User: The target is a PIN domain-containing protein from Archaea.

Target sequence: MPAVDTEALFAFNPKDSKHEQVIELLKRQSDVIAPDTALLEFQIVVRNRRRKATEVRKAMLALREALARYEVKEASTLTSSVLVHQCELEEEYELSYFDSLVAASALALDQKIISDDEAFDRIPDLERVPLSKS

Starting nanobody, numbered sequentially: DVQLVESGGGLVQPGGSLRLSCAASESIASYYAMAWYRQGPGEQRELVAVIIIDGSSNYADSVKGRFTISRDNAKNMVYLLMSNLRPEDTAVYYCNRGRREPWGQGTQVTVSS

The two are predicted to dock like this:
């Protein structure tokens, strides 16, 4: 049940520069999960680019359709315990707010995250799987 | 360094039950997560179940409804109660606080028809 981060969610779009990489990764990884915390950040990023809720809605519908196409399940992880843990991760490992939030989600699941963000490597309990070949 | 010792494995018939135990050398009360993983021959280690500090748990789809993870912070123990065992559950089972090195020796579970 490895979790994708927000960057990986954007890569489901065929126009994204990492699209080929995420699709190839999905051939090697089973039971990939989109945590609600990454879905929230996805919408916040889209909302910052658009003024109208109707355009944000279109982007969310496109994401939902992509998740279904690639058989990526969603998980509800946003609890007070995850939020407390997010604060601890942010302080201890100097992670950004959303990086620490998505990490806290992953740690409540498989302790495995699909991301090119090397900041996740600061967390000893978390295994990172890069999208890019390295 | 915490030491985690898995035990309770063995040979069991299909439909049988086992309770795996994980004894920690130090307090686990502050650990955000404790989890059971398993590894079959030539396979990668996969999540079986996770329990977090508030007592909530998540399970791999293949074991949902059959396995129960629990933690006893007072005894520094983590448990995996396995019911209705199938041949596909045959593996070495490991406990850990996440995917953190080092891993213990694990405990072998063999479900033989």
């Amino acid at each position: 049940m490895p979790a994708v981060d927000t960057e990986a969610l954007f890569a489901f779009n065929p126009k994204d520069s990492k699209h080929e990489q995420v699709i190839e990764l999905l051939k090697r990884q089973s039971d990939v999960i989109a945590p609600d915390t990454a879905l929230l950040e996805f919408q916040i990023v889209v909302r910052n680019r658009r003024r109208k809720a109707t355009e944000v809605r279109k982007a969310m519908l496109a994401l939902r359709e992509a998740l279904a196409r690639y058989e990526v399940k969603e998980a509800s992880t946003l609890t007070s315990s995850v939020l407390v843990h997010q604060c601890e991760l942010e302080e201890e490992y100097e992670l950004s707010y959303f990086d620490s939030l998505v990490a806290a989600s992953a740690l409540a699941l498989d302790q495995k995250i699909i991301s090119d963000d090397e900041a996740f490597d600061r967390i000893p309990d978390l295994e990172r799987v890069p999208l890019s070949k390295s | 360094d915490v030491q985690l010792v898995e035990s309770g494995g063995g040979l069991v018939q299909p439909g049988g039950s086992l309770r795996l135990s994980c004894a920690a050398s130090e307090s686990i009360a502050s650990y955000y997560a404790m989890a059971w993983y398993r590894q079959g021959p030539g396979e990668q280690r996969e999540l079986v179940a996770v329990i977090i500090i508030d007592g909530s748990s998540n399970y791999a789809d293949s074991v949902k409804g059959r396995f129960t993870i629990s933690r006893d912070n007072a005894k520094n123990m983590v448990y995996l109660l396995m019911s209705n065992l199938r041949p596909e559950d045959t593996a070495v089972y490991y406990c850990n606080r996440g995917r953190r090195e080092p891993w213990g020796q694990g405990t072998q579970v063999t479900v033989s028809s």

Reply: Every structure and binding outcome here is a prediction from a modelled interface, not a measurement.

User: In the binder, CDR2's I52 rests against target A108, while CDR3's R100 lies against target P124 and forms a salt bridge with D125. Any predicted binding penalty from I52V/R100F?

Reply: Yes, a large one, and no reliable pose emerges. Valine shortens a hydrophobic contact, and phenylalanine removes arginine's charge and hydrogen-bond donors. Either could be responsible.

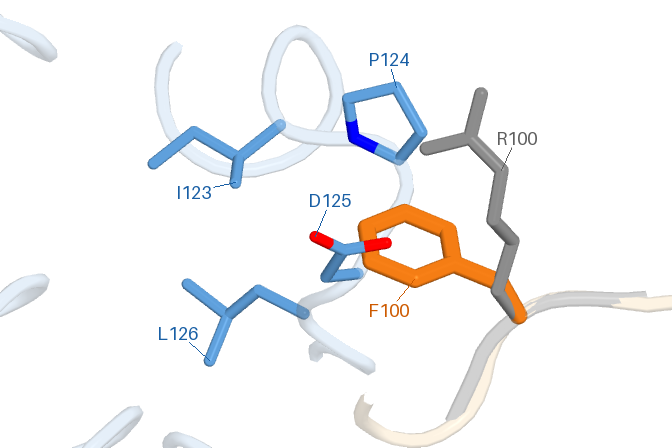
R100F near target P124 and D125, overlaid on the earlier pose, with the old side chain gray, the new one orange and target residues blue. In every panel, a dashed line is a polar contact in that particular model; the discussion ignores those that don't recur across predictions.

User: Binder Y32, in CDR1, sits against target H85, L107 and A108. Binder N58, in CDR2, hydrogen-bonds to A108's backbone. How does Y32E/N58M alter the predicted interaction?

Reply: It is greatly diminished, and the binder's placement becomes uncertain. Glutamate probably suits this largely hydrophobic patch poorly, and methionine cannot replace asparagine's hydrogen bond.

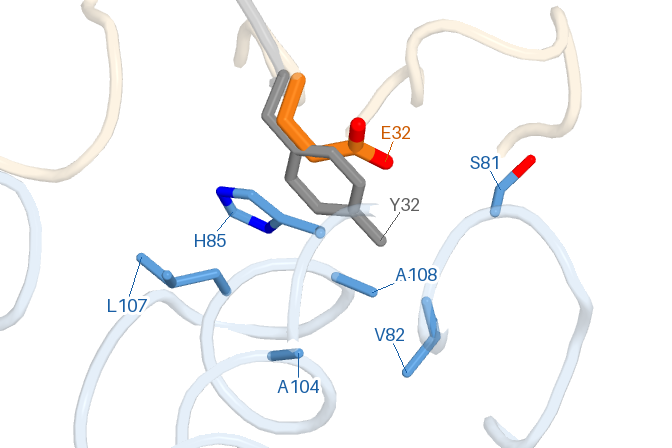
Y32E overlaid on the earlier pose, near target H85, L107 and A108.

User: Y32P/Y59F changes that same tyrosine and CDR2's Y59, which only grazes target M1. Claim: this mutant is predicted to bind better than the running best. Agree or disagree?

Reply: Disagree; it is predicted to bind far worse, with no dependable pose. Y59F removes only a hydroxyl, so I suspect the proline, which loses the aromatic ring and constrains CDR1's backbone.

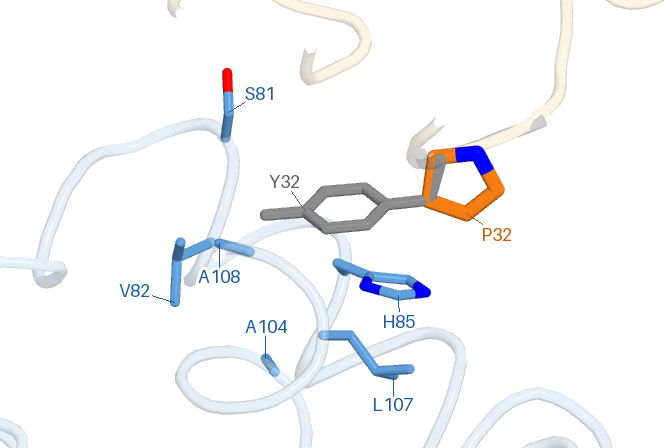
Y32P overlaid on the earlier pose, near target H85, L107 and A108.

User: CDR2's D54 touches and hydrogen-bonds to target S81, and binder N58 bonds to target A108's backbone. Would you expect D54S/N58I to give a stronger or weaker binder?

Reply: Much weaker, by prediction, and the complex is unresolved. Serine may be too short to reach S81, while isoleucine has no polar group, so CDR2 could lose its hydrogen bonds at both positions.

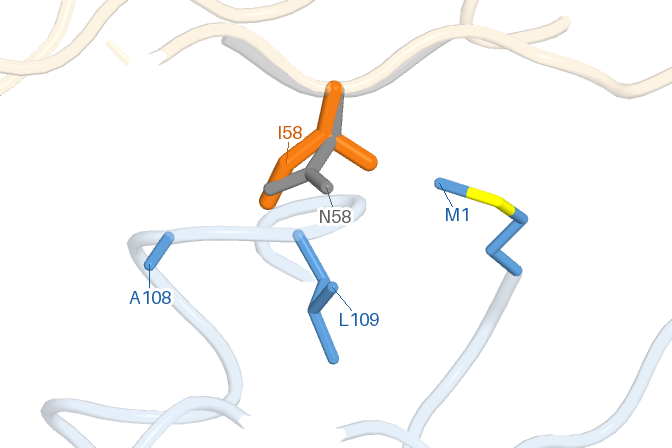
N58I overlaid on the earlier pose, near target A108 and L109.

User: Y32H/G98N replaces the binder's ring beside target H85 and L107, along with a CDR3 glycine that brushes target Q111 and D125. Harmful or helpful?

Reply: Very harmful, in the prediction, which offers no trustworthy pose. Histidine is aromatic, but smaller and more polar than tyrosine. Asparagine may also crowd a spot where glycine needs little room.

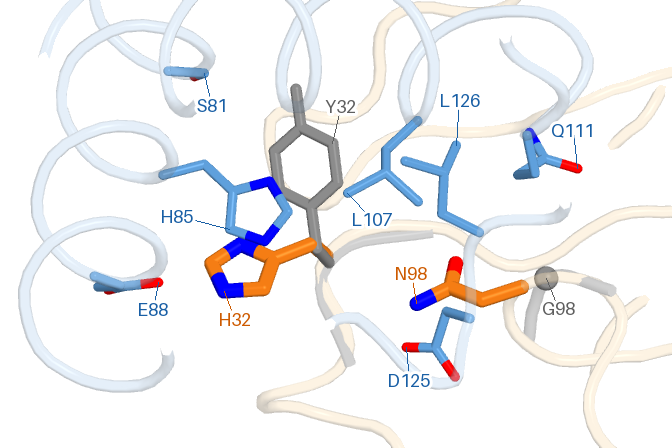
Y32H/G98N overlaid on the earlier pose, near target H85, L107, Q111 and D125.

User: Binder Y32 covers the patch around target L107, and binder R100 pairs with target D125. How does Y32S/R100Q affect the computed thermodynamic favourability of binding?

Reply: It goes down sharply, and the mutant finds no convincing pose. Serine probably leaves the patch uncovered, while glutamine can hydrogen-bond but lacks arginine's reach and charge.

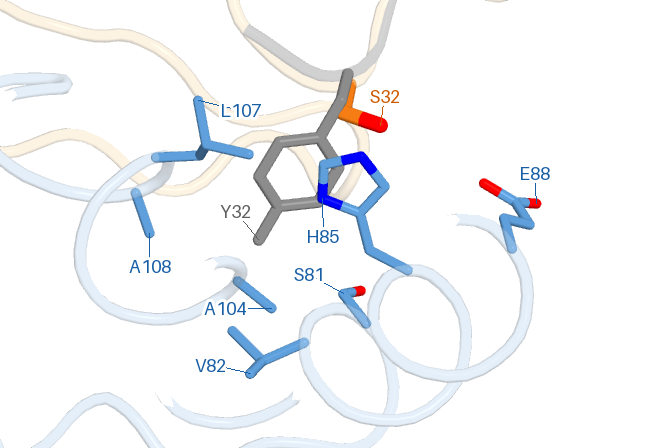
Y32S overlaid on the earlier pose, near target H85, L107 and A108.

User: CDR3's R99 forms salt bridges with target D110 and E127, hydrogen-bonds to the backbones of D110 and D125, and lies against Q111 and the similarly charged K112. Binder N58 bonds to target A108. Any predicted penalty from N58Y/R99L?

Reply: Yes, a heavy one, with no credible pose. Leucine removes any repulsion from K112 but forfeits the salt bridges, probably a poor trade. Tyrosine may also be too bulky at 58.

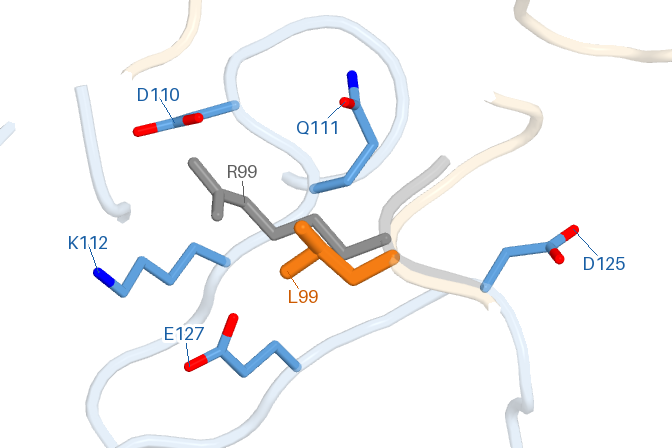
R99L overlaid on the earlier pose, near target D110, K112 and E127.

User: Neither CDR2's S57 nor CDR3's E101 makes steady contact with the target. How does S57A/E101G alter the predicted interaction?

Reply: It is enhanced, and this mutant becomes the running best. The new residues make no steady contact either, but others shift. Binder Y32 gains a hydrogen bond to target A104's backbone while losing contact with A108. Binder R97 gains a backbone hydrogen bond with target Q111, and binder R100 lets go of D125.

These contacts don't clearly explain the gain. Removing a negative charge near an acidic stretch of the target may help, but S57A could contribute too.

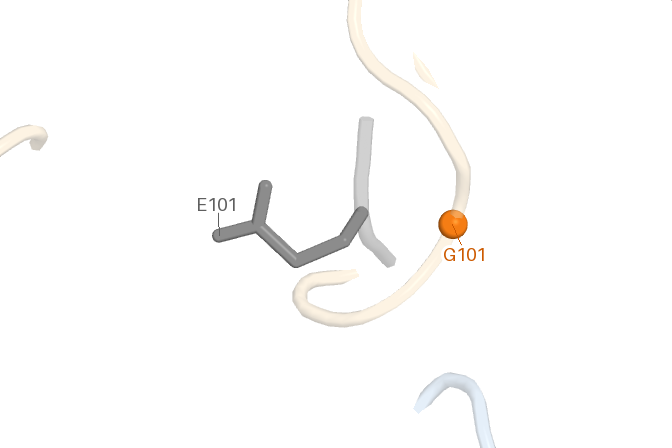
E101G, with no target residue close enough to be drawn.

User: Binder Y32 now touches target H85 and L107 and bonds to A104's backbone, while CDR2's V50 rests on target L109. Claim: Y32F/V50L is predicted to bind better than the running best. Agree or disagree?

Reply: Agree, it is predicted to bind better, and both mutations carry forward. F32 gives up the hydrogen bond but nestles against target V82, H85, L107 and A108. L50 meets A108 and Q111 instead of L109. Binder N58 moves its hydrogen bond from A108's backbone to L109's, and binder R97 settles against target D125.

Closer hydrophobic packing on the target's helices is the likely benefit, though the two mutations share the credit.

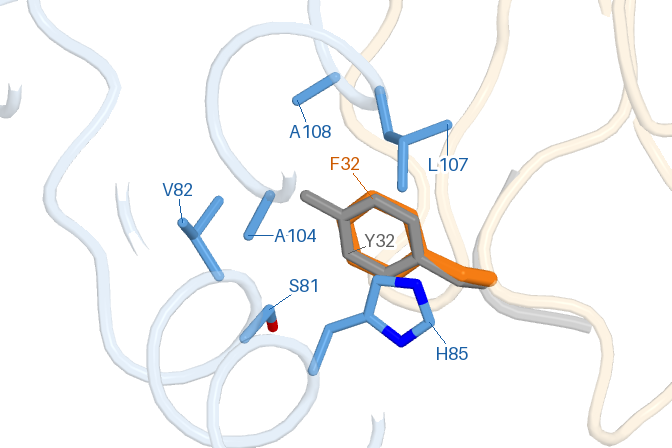
Y32F near target V82, H85, A104, L107 and A108.

User: CDR1's S30 and CDR3's G101 both lack steady target contacts. Would you expect S30K/G101T to give a stronger or weaker binder?

Reply: Stronger, by prediction, making this the running best. K30 has no steady partner, and T101 just brushes target P124 and D125. Binder R100's hydrogen bond to P124's backbone now comes from its own backbone, while binder R97 loses its packing against D125.

Threonine may steady CDR3, or lysine may add favourable charge, but the contacts leave the cause open.

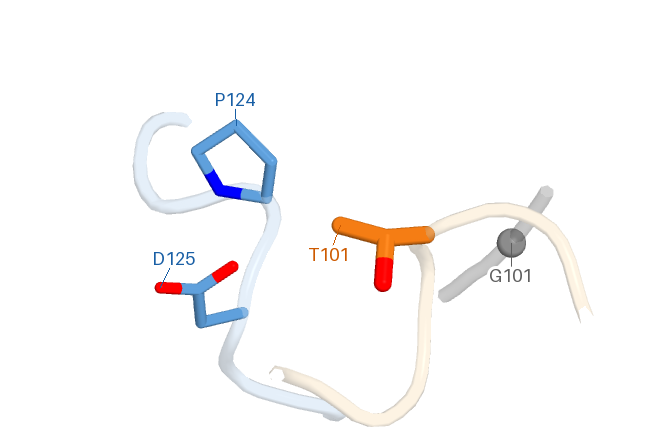
G101T near target P124 and D125.

User: Binder N58 now touches target L109 and bonds to its backbone, and binder T101 skims target P124 and D125. Is N58K/T101D harmful or helpful?

Reply: Very harmful, according to the prediction. K58 loses the hydrogen bond and only grazes target S76, A108 and L109. D101 has no steady contact, and neighbouring R100 loses its hydrogen bonds to the backbones of target D121, I123 and P124.

Aspartate may push CDR3 away from this acidic region, consistent with the earlier gain when E101 is replaced. The loss at 58 could matter as much.

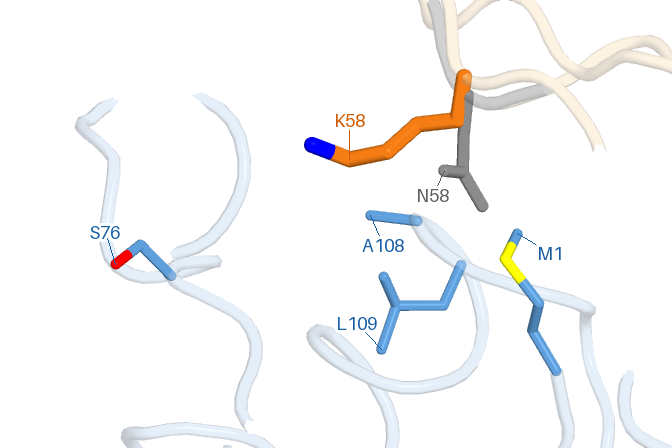
N58K near target S76, A108 and L109.

User: CDR3's R97 has a salt bridge with target D125 and a backbone hydrogen bond with Q111. Binder G98 lightly touches both. How does R97D/G98Y affect the computed favourability of binding?

Reply: It drops steeply, leaving no reliable pose. Aspartate would face D125 with a like charge, and tyrosine probably has too little room at 98.

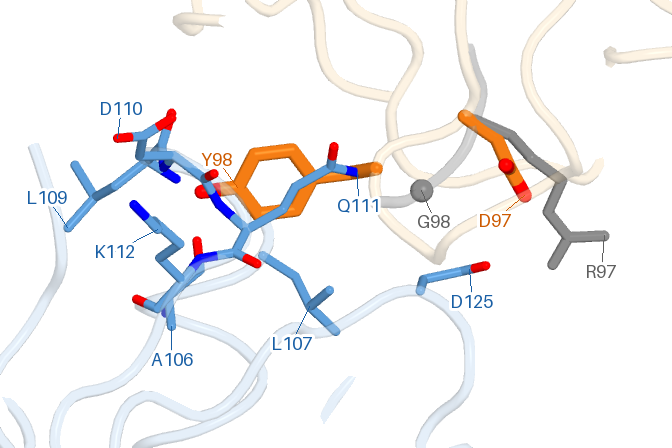
R97D/G98Y overlaid on the earlier pose, near target D110, Q111 and D125.

User: Binder F32 covers target V82, H85, L107 and A108. Binder R100 lies along target P124, L126 and E127, bonding to the backbones of D121, I123, P124 and L126. Any predicted penalty from F32M/R100G?

Reply: Yes, a severe one, and the placement is uncertain. Methionine is hydrophobic but lacks a flat, rigid ring. Glycine removes the whole side chain that reaches along the target's backbone, which could be damaging enough alone.

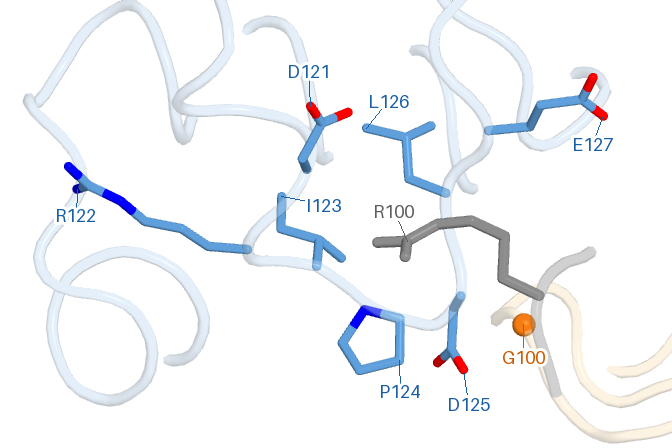
R100G overlaid on the earlier pose, near target D121, I123, P124 and L126.

User: Binder N58 bonds to target L109's backbone, and binder R99 bridges target D110 and E127. How does N58L/R99Y alter the predicted interaction?

Reply: It is strongly diminished, with no dependable pose. Leucine is about asparagine's size but cannot make its hydrogen bond, and tyrosine has no positive charge for the acidic pair. Both losses plausibly matter.

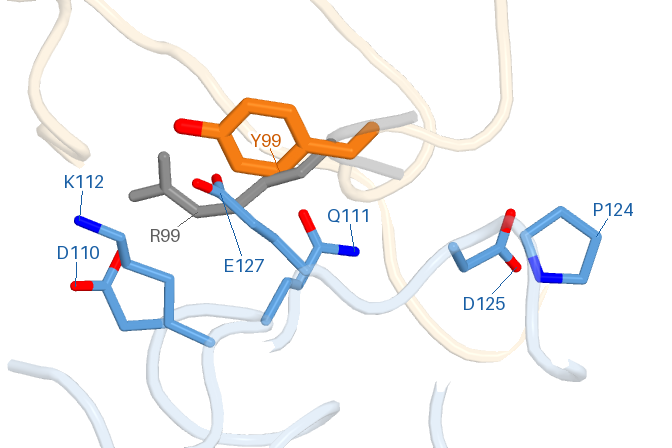
R99Y overlaid on the earlier pose, near target D110, K112 and E127.

User: D54E/R99Y changes the binder aspartate bonded to target S81 and the arginine between target D110 and E127. Claim: it is predicted to beat the running best. Agree or disagree?

Reply: Disagree; predicted binding is far worse, although there is a pose to inspect. E54 touches S81 without the hydrogen bond. Y99 keeps the backbone-to-backbone bond with target D125 and rests against L126 and E127, but the salt bridges vanish.

Packing seems a poor substitute for charge at 99, though glutamate's extra length may also hurt.

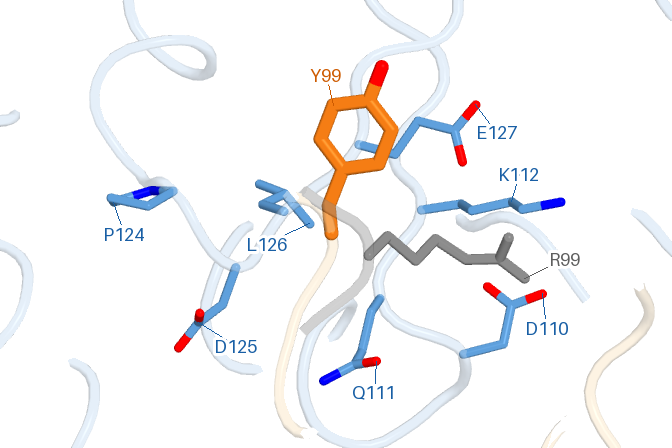
R99Y near target D110, D125, L126 and E127.

User: CDR1's A33 lightly touches target L107 and Q111, and binder G98 does the same with target Q111 and D125. Would you expect A33D/G98R to give a stronger or weaker binder?

Reply: Far weaker, by prediction, with no convincing pose. Arginine might seem suited to D125, but both mutations put larger, charged groups near Q111. Light contact need not mean spare room.

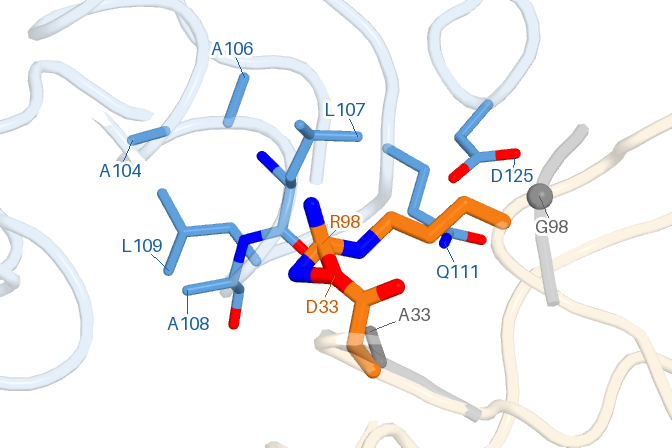
A33D/G98R overlaid on the earlier pose, near target L107, Q111 and D125.

User: Binder I52 rests on target A108, and binder G98 sits lightly against target Q111 and D125. Is I52V/G98F harmful or helpful?

Reply: Very harmful, in the prediction, and the complex is unresolved. Crowding at 98 would fit every replacement tried there. However, both mutants containing I52V also fare badly, so that small trim cannot be assumed harmless.

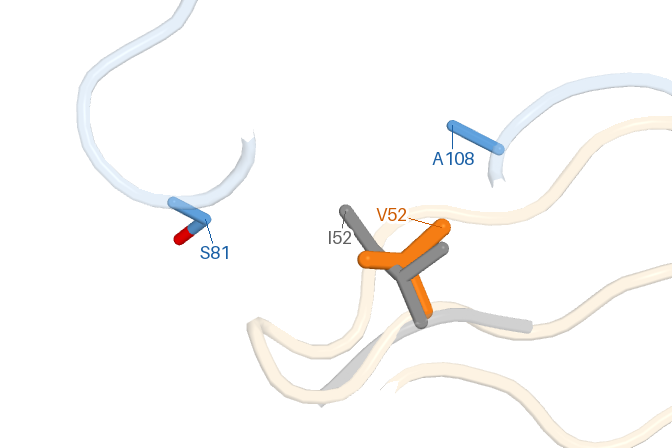
I52V overlaid on the earlier pose, near target S81 and A108.

User: Which design is best overall, and what does this target want?

Reply: The best carries S30K/Y32F/V50L/S57A/E101T. It is predicted to bind far better than the start, with a confidently modelled interface.

Final sequence: DVQLVESGGGLVQPGGSLRLSCAASESIAKYFAMAWYRQGPGEQRELVALIIIDGSANYADSVKGRFTISRDNAKNMVYLLMSNLRPEDTAVYYCNRGRRTPWGQGTQVTVSS

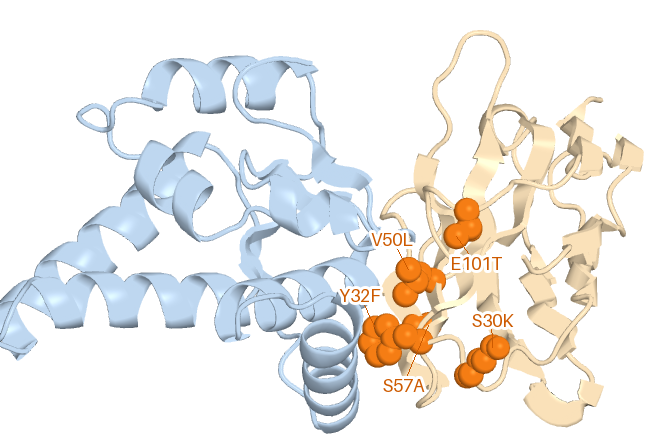
The final complex, with the target pale blue, the binder pale orange and side chains that differ from the start as orange spheres.

The predictions favor hydrophobic packing on the target's helices: binder F32 against V82, H85, L107 and A108, with binder L50 and I52 also meeting A108. Beside these, they favor short polar side chains, with binder D54 bonding to target S81 and binder N58 to target L109's backbone.

In CDR3 they favor arginines: R97 for target D125, R99 for target D110 and E127, and R100 for the target's backbone from D121 to L126. In the framework, binder Y37 bonds to target Q111, L47 rests on D110 and D61 pairs with K73, though none of these is varied.

Mutations come in pairs, so single-position preferences remain inferences. With that caveat, the predictions favor keeping binder 33 and 98 small, and avoiding acidic residues at 97 and 101, replacements for N58 or the CDR3 arginines, and small, flexible or strongly polar side chains at 32.